# Side chains at an antibody interface with signal peptidase I

The target is signal peptidase I from Mycoplasmopsis gallopavonis.

Target sequence: MEPLLKNGAIKLAIKKSNYKKGDFIIFKENDLYLVKMLVAKEGDHLIISNNHLFVNNIDLSHLFQGDFGDDLELIIPQKQAFVLGVNLNFSYDSRNFGLIELSRIESCIIL

Starting antibody Fv: VH: EVQLVESGGGLVQPGGSLRLSCAASGFTFRNSWMDWVRQAPGKGLEWVADVDTFNGKTIYNQRFKGRFTLSVDRSKNTLYLQMNSLRAEDTAVYYCARDYKILEKLDYWGQGTLVTVSS VL: DIQMTQSPSSLSASVGDRVTITCKASQDIKDILAWYQQKPGKAPKLLIYSADILQTGVPSRFSGSGSGTDFTLTISSLQPEDFATYYCQQLDEYPYTFGQGTKVEIK

Backbone model:
């Protein structure tokens, strides 16, 4: 378990062999460390429609604030994940850079 | 309705410069990548560059060796292509397209704007 | 750069014919391939993405298949509006290269 310093606060993070949907995962994108929610992973059916988010037909929209953006539907490919920030209107996430490889996840936050 | 409207094409002499514009509407511009693709008369399609509209990060086809600069104005939902040191082989119709990066497709295209570089 | 080679470069066909166009990548591009239709004087139109997924609004007579290096676009029963030039494009690796195109002409 490795503590991480974020915005002047200390948060504990743990390395896992298998990250679960709902984890706040830590990974590197464009030379910056990002913390995002793991929303969907290999085999999951992801739908964004009319400002709603569904994963495997479960509405998860309430977990987020703001505008999900353009409609999107896909089955997440093997070894990949879709990630979102909670504050949608200011988050740089999979809506911008696409899916990430599960192997790029370094740890997740323990709340 | 998604619309992409290119402008700024025209006749220019070799060595000259031209700036193309692409005005976008009907989708969430800040979440999209935007691409330029060109087509010489009677020829196939050639990918030029793309830009992440969120942060301005650009990737270029190295063939153009820094002669082209892609940029965005997010307040106007407008994409620009600055072309310098133009050559006869740059004569083409230039299309802008929405790059829906997560689905790996160019799903909306403008009508194109013609650039003619006289030899 | 990944080269995309289409075959044939042109073909002549009649309305109702089954048409197949192939596209070969110079390296493994997984399924990260799109097909476009272009009519004279018009912009390209997306038909297929991810090798086999039909774009919304595209008629079901269009289909795609393949993975790795070998890909096929099929038109099951050619219609008058299908006479056009078709391009494949890989989006796996920069630069996002296109095939040379396949012109489908009326016989």
């Amino acid at each position: 378990m490795e503590p991480l310093l974020k915005n002047g606060a200390i948060k504990l993070a743990i390395k896992k062999s298998n990250y679960k949907k709902g984890d706040f995962i830590i990974f590197k994108e464009n030379d910056l460390y990002l913390v995002k929610m793991l929303v969907a992973k290999e085999g999951d059916h992801l739908i964004i429609s009319n400002n709603h988010l569904f994963v495997n037909n479960i509405d998860l929209s309430h977990l987020f604030q703001g505008d999900f953006g353009d409609d999107l539907e896909l089955i997440i490919p093997q070894k990949q994940a879709f990630v979102l920030g909670v504050n949608l209107n200011f988050s740089y996430d999979s809506r911008n850079f696409g899916l990430i490889e599960l192997s790029r996840i370094e740890s997740c936050i323990i709340l | 309705e998604v619309q992409l409207v290119e402008s700024g094409g025209g006749l220019v002499q070799p060595g000259g410069s031209l700036r193309l514009s692409c005005a976008a509407s009907g989708f969430t511009f800040r979440n999209s990548w935007m691409d330029w693709v060109r087509q010489a008369p009677g020829k196939g399609l050639e990918w030029v560059a793309d830009v992440d509209t969120f942060n301005g990060k650009t990737i270029y086809n190295q063939r153009f060796k820094g002669r082209f600069t892609l940029s965005v104005d997010r307040s106007k939902n407008t994409l620009y292509l600055q072309m310098n040191s133009l050559r006869a082989e740059d004569t083409a119709v230039y299309y802008c397209a929405r790059d829906y990066k997560i689905l790996e497709k160019l799903d909306y295209w403008g009508q194109g704007t013609l650039v003619t570089v006289s030899s | 750069d990944i080269q995309m080679t289409q075959s044939p470069s042109s073909l002549s066909a009649s309305v109702g014919d089954r048409v197949t166009i192939t596209c070969k990548a110079s390296q493994d591009i997984k399924d990260i391939l799109a097909w476009y239709q272009q009519k004279p004087g018009k912009a390209p139109k997306l038909l297929i993405y991810s090798a086999d997924i039909l774009q919304t609004g595209v008629p079901s007579r269009f289909s795609g298949s393949g993975s790795g290096t070998d890909f096929t676009l099929t038109i099951s029963s050619l219609q008058p509006e299908d006479f056009a030039t078709y391009y494949c494009q890989q989006l796996d690796e920069y630069p996002y290269t296109f095939g040379q195109g396949t012109k489908v002409e009326i016989k």

Every structure here, and every gain, loss or lack of change, is a computational estimate rather than a measurement.

## Heavy 98 and the target's Asp70

The first design carries heavy R98L (numbered sequentially along each chain) and is predicted to bind far worse than the starting antibody, our initial template. Heavy Arg98, at the base of CDR-H3, forms a salt bridge with target Asp70. Leucine has neither arginine's charge nor its reach, which may matter, but the model finds no reliable placement for this design.

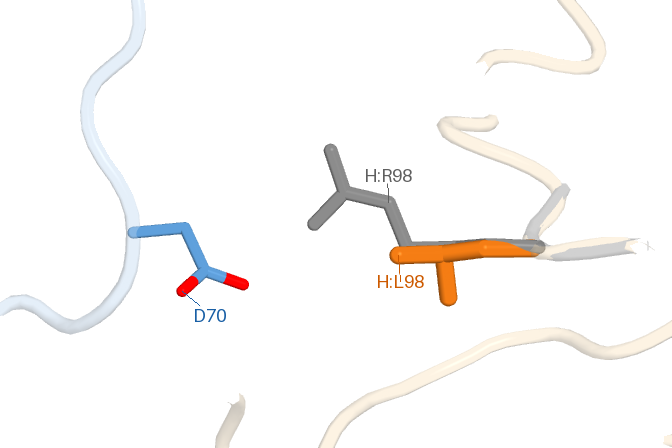
Heavy R98L overlaid on the template's pose near target Asp70, with the old side chain gray, the new one orange and the target blue. Dashes in these pictures mark polar contacts in a single prediction; the description keeps to bonds found in a majority of the models.

## CDR-H2 and the loop around target Tyr92

Heavy F54I is also computed to be strongly unfavorable. In the template, heavy Phe54 lies against target Phe90, Ser91, Tyr92 and Asn96. The new complex is too uncertain to read, but a branched aliphatic side chain may be a poor replacement for a flat ring.

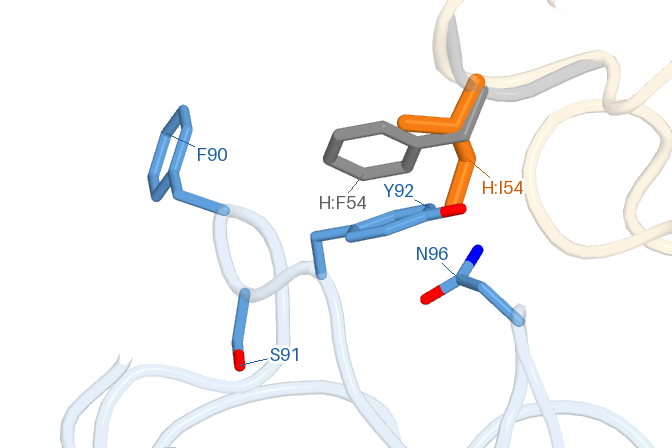
Heavy F54I overlaid on the template's pose, with target Phe90, Ser91, Tyr92 and Asn96.

With heavy F54W, the antibody is predicted to bind better, and this design becomes the template. Tryptophan keeps the packing against target Phe90, Ser91 and Tyr92 while giving up Asn96. Its broader ring may cover this loop more effectively.

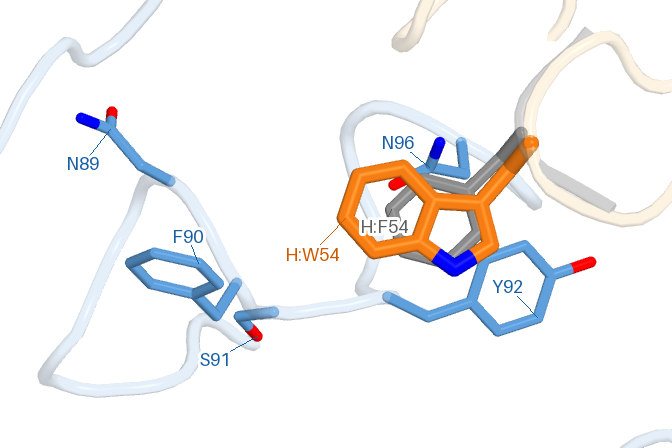
Heavy F54W beside target Phe90, Ser91, Tyr92 and Asn96.

Heavy W54Y is expected to hurt, so tryptophan stays. Tyrosine touches target Ser91, Tyr92 and Asn96, and trades packing against Phe90 for a hydrogen bond to its backbone. A hydroxyl must shed water to make such a bond, and that cost may outweigh the return.

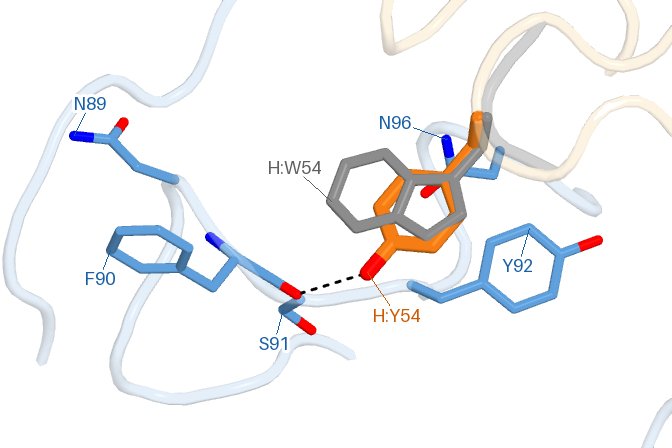
Heavy W54Y beside target Phe90, Ser91, Tyr92 and Asn96.

## CDR-H3, CDR-H1 and the surface around target Phe82 and Arg95

The design with heavy I102F is predicted to bind far worse. Heavy Ile102, in CDR-H3, rests on a hydrophobic patch formed by target Leu72, Phe82, Gly98 and Leu99. Phenylalanine may be too bulky there, although no dependable complex emerges to show it.

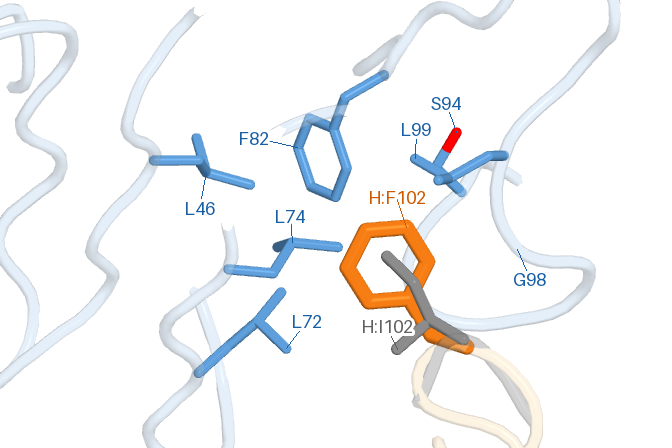
Heavy I102F overlaid on the template's pose, with target Leu72, Phe82, Gly98 and Leu99.

Heavy E104R is computed to be favorable and joins Trp54 in the template. Neither side chain at this CDR-H3 position touches the target consistently, so contacts do not explain the gain. One possibility is that reversing the charge suits the target's acidic loop, which includes Asp70 and Asp71, from a distance.

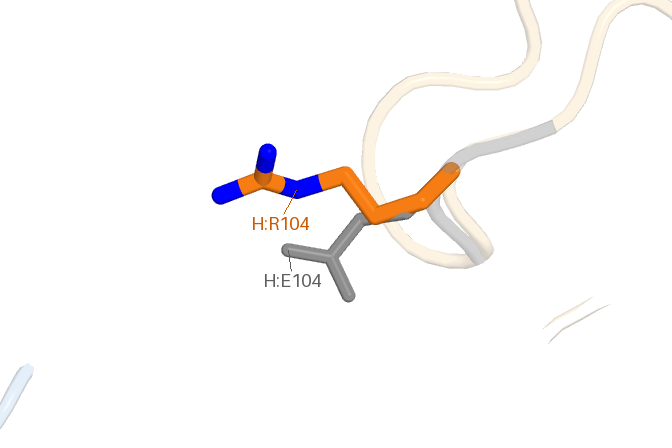
Heavy E104R, with no target residue near enough to be drawn.

In CDR-H1, heavy N31L is expected to hurt. Heavy Asn31 only grazes target Phe68, Gly69, Arg95 and Asn96, whereas leucine settles against Arg95. These partly polar surroundings may suit a small amide better than a hydrocarbon, and the template keeps asparagine.

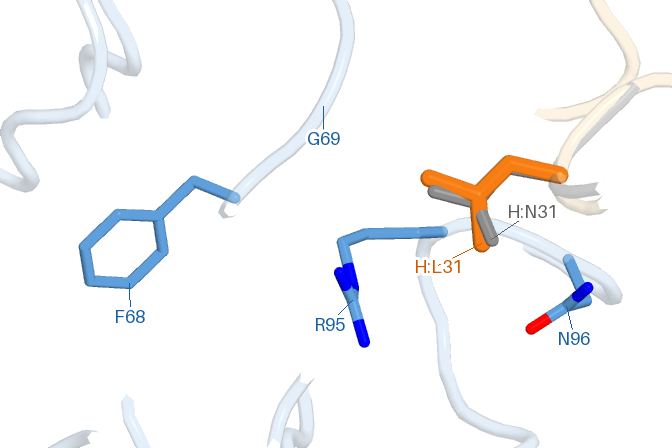
Heavy N31L among target Phe68, Gly69, Arg95 and Asn96.

Heavy I102F returns, now alongside heavy Arg104, and is again predicted to bind far worse. This time the contacts can be read: the ring retains isoleucine's partners and also reaches target Leu74. Touching more of the target is evidently not enough, perhaps because accommodating the rigid ring strains the fit.

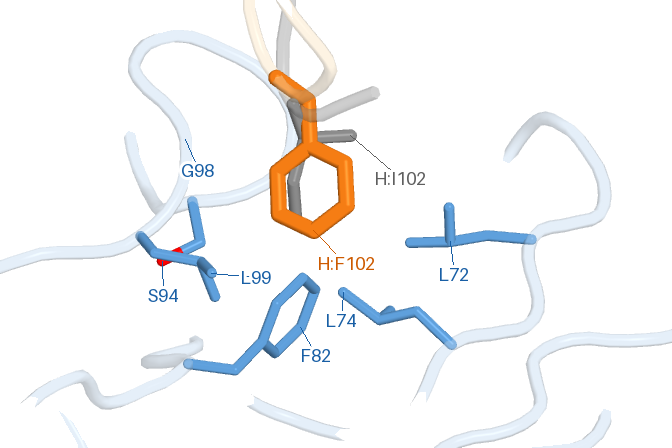
Heavy I102F among target Leu72, Leu74, Phe82, Gly98 and Leu99.

## Heavy 54 against target Phe90, Ser91 and Tyr92

The substitution heavy W54N is computed to be strongly unfavorable. Asparagine offers a small polar group where tryptophan spreads across the target loop. Loss of that packing surface is a plausible cause, though the model cannot settle on how this design docks.

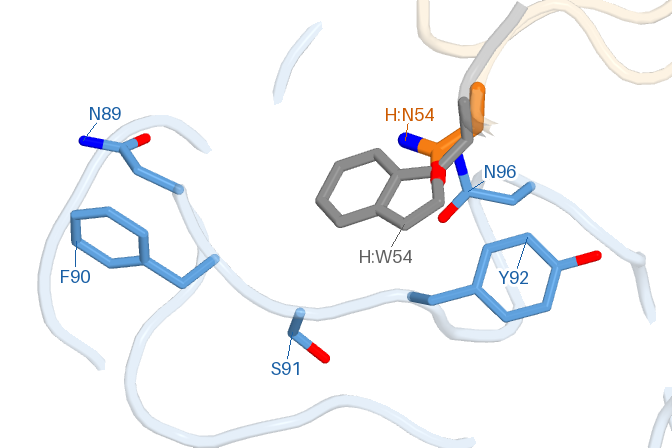
Heavy W54N with target Phe90, Ser91 and Tyr92.

A design carrying heavy W54V is predicted to bind worse. Valine still meets target Tyr92 but no longer reaches Phe90 or Ser91. Together with the isoleucine result, this suggests that hydrophobicity alone cannot replace an aromatic face. The template retains heavy Trp54.

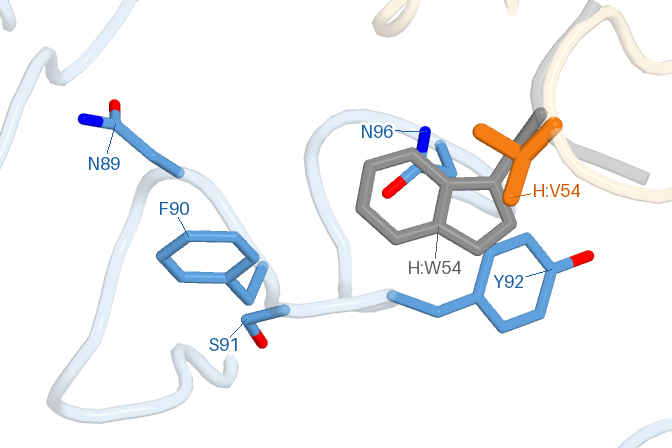
Heavy W54V with target Phe90, Ser91 and Tyr92.

## Polar contacts at target Asp71, Tyr92 and Asn89

Heavy Y100R is expected to help and is carried into the template. Heavy Tyr100, in CDR-H3, hydrogen-bonds to the backbone of target Asp71 and leans on Leu72. Arginine keeps the bond and loses the packing. No salt bridge appears, so the gain may reflect general attraction to the acidic loop, as proposed for heavy Arg104.

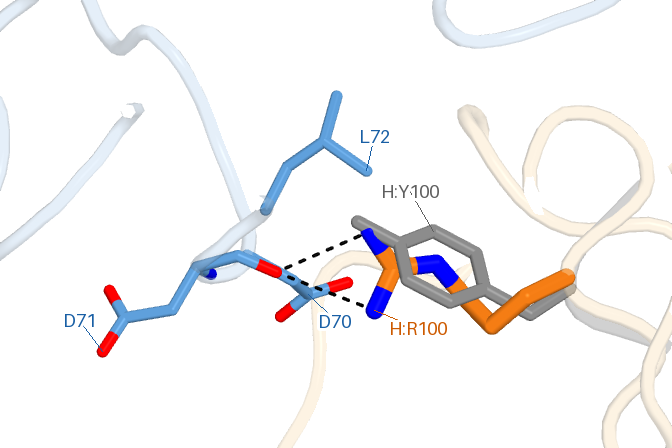
Heavy Y100R beside target Asp70, Asp71 and Leu72.

Heavy N55T is computed to be neutral, leaving the template unchanged. In CDR-H2, asparagine's hydrogen bond to target Tyr92 gives way to threonine packing against the same residue. Either kind of contact seems adequate here.

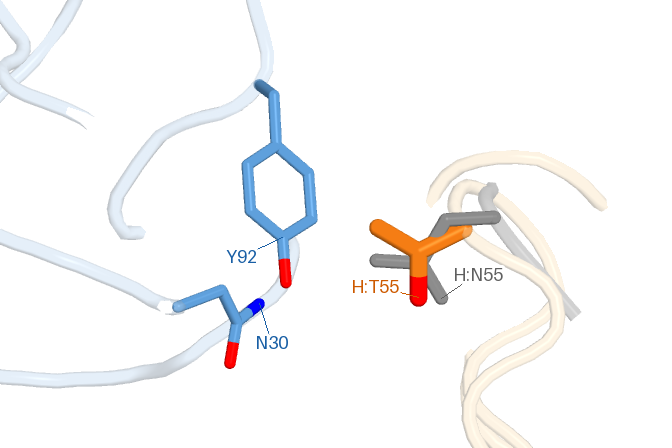
Heavy N55T near target Asn30 and Tyr92.

With heavy R30H, the design is predicted to bind about as well as the template and is not adopted. This CDR-H1 position loses its hydrogen bond to target Asn89 but keeps the one from its own backbone to Asn96. A backbone bond can survive a change of side chain, which may explain the tolerance.

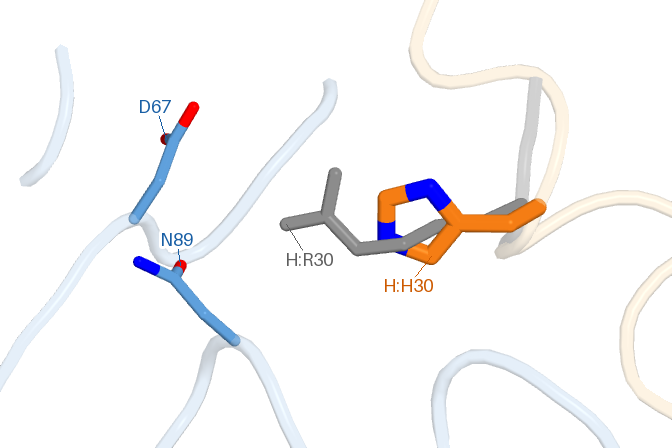
Heavy R30H near target Asp67 and Asn89.

## The tip and base of CDR-H3

Heavy I102M is computed to be unfavorable. Methionine meets target Leu72, Phe82, Gly98 and Leu99 just as isoleucine does, so the contacts leave the loss unexplained. Its longer, more flexible chain may be costlier to hold in place.

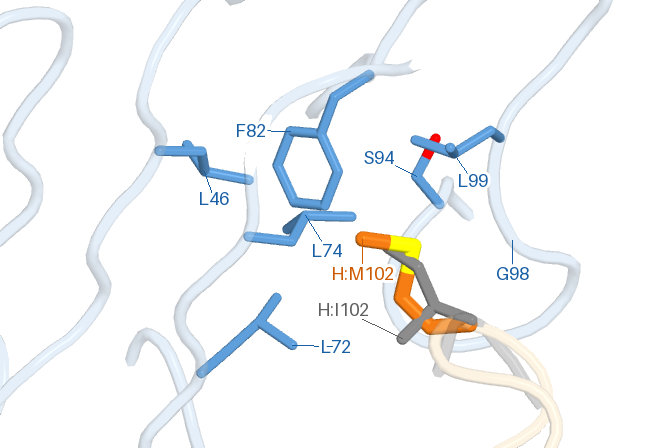
Heavy I102M among target Leu72, Phe82, Gly98 and Leu99.

Heavy R98W is expected to make little difference, and arginine stays. The salt bridge to target Asp70 is replaced by tryptophan packing against that residue. This qualifies the leucine result: positive charge is not essential here, at least in this template. A large ring may compensate where leucine cannot, or the added heavy Arg100 and Arg104 may make the charge dispensable.

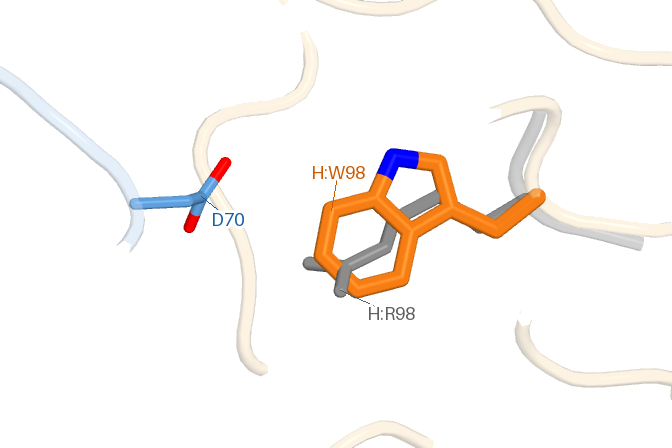
Heavy R98W beside target Asp70.

## Around target Asn96 and the hydrophobic patch

For heavy W33Y, binding is predicted to be about the same, and the template stands. Heavy Trp33, in CDR-H1, donates a hydrogen bond to the backbone of target Asn96, while tyrosine only brushes Tyr92 and Asn96. That bond appears to contribute little, at least when another aromatic residue fills the position.

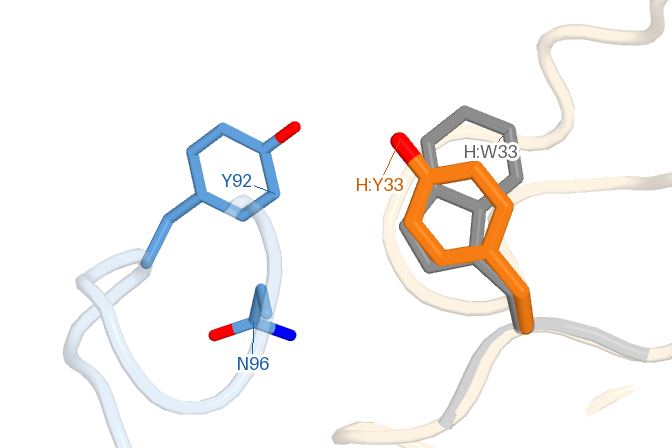
Heavy W33Y near target Tyr92 and Asn96.

Heavy I102A is computed to be neutral and is not carried forward. Alanine keeps only target Leu72 from the hydrophobic patch. Elsewhere, heavy Asn31 gains a hydrogen bond to target Asn96, and heavy Arg30 loses its bond to target Asn89. Set beside phenylalanine and methionine, this suggests that the site tolerates a smaller side chain more readily than a longer or bulkier one.

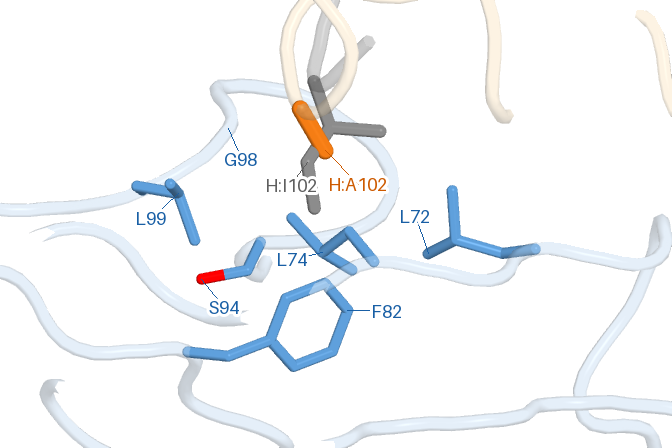
Heavy I102A among target Leu72, Phe82, Gly98 and Leu99.

The reversion heavy W54F is expected neither to help nor to hurt, so tryptophan remains. Phenylalanine lies against target Phe90, Ser91 and Tyr92 and regains Asn96, while heavy Thr28 picks up contact with target Gly69. Tryptophan's earlier advantage is not seen here, so it may depend on the rest of the antibody.

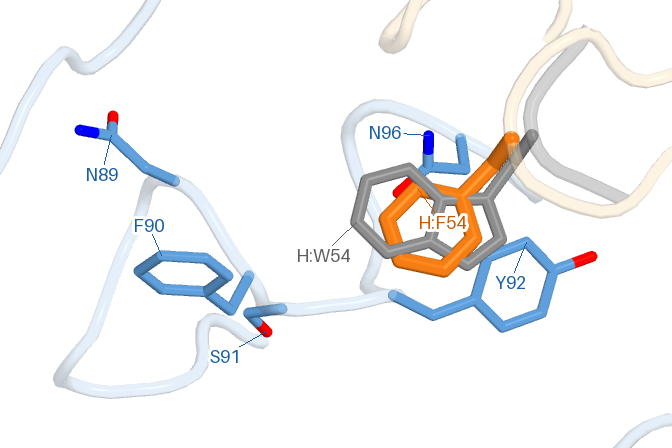
Heavy W54F beside target Phe90, Ser91, Tyr92 and Asn96.

## The whole interface

The best design carries heavy F54W+Y100R+E104R. It is predicted to bind far better than the starting antibody, and its interface is modelled with confidence.

Its sequence: VH: EVQLVESGGGLVQPGGSLRLSCAASGFTFRNSWMDWVRQAPGKGLEWVADVDTWNGKTIYNQRFKGRFTLSVDRSKNTLYLQMNSLRAEDTAVYYCARDRKILRKLDYWGQGTLVTVSS VL: DIQMTQSPSSLSASVGDRVTITCKASQDIKDILAWYQQKPGKAPKLLIYSADILQTGVPSRFSGSGSGTDFTLTISSLQPEDFATYYCQQLDEYPYTFGQGTKVEIK

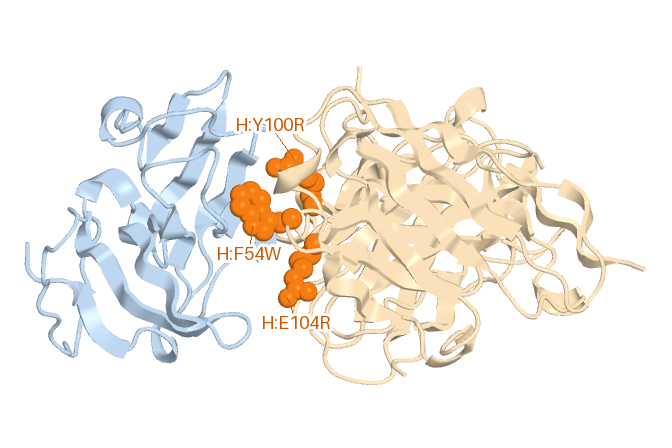
The whole final complex, with the target pale blue, the antibody pale orange and the side chains that differ from the start as orange spheres.

The predictions favor an interface carried by the heavy chain. Against target Phe90, Ser91 and Tyr92, they prefer tryptophan or phenylalanine at heavy 54 and disfavor tyrosine, valine, isoleucine and asparagine. On the patch around target Leu72 and Phe82, they prefer a compact nonpolar residue at heavy 102, isoleucine or alanine, and disfavor methionine and especially phenylalanine.

They also favor arginine at heavy 100 and 104, plausibly to complement the target's acidic loop. Facing target Asp70, heavy 98 does well as arginine and accepts tryptophan once those arginines are present. Leucine is a substitution to avoid there and at heavy 31.

Heavy 30, 33 and 55 each tolerate the alternative tried. Heavy Thr28, Asp52, Lys57 and Leu103 also contact the target in the model, but their preferences remain untested.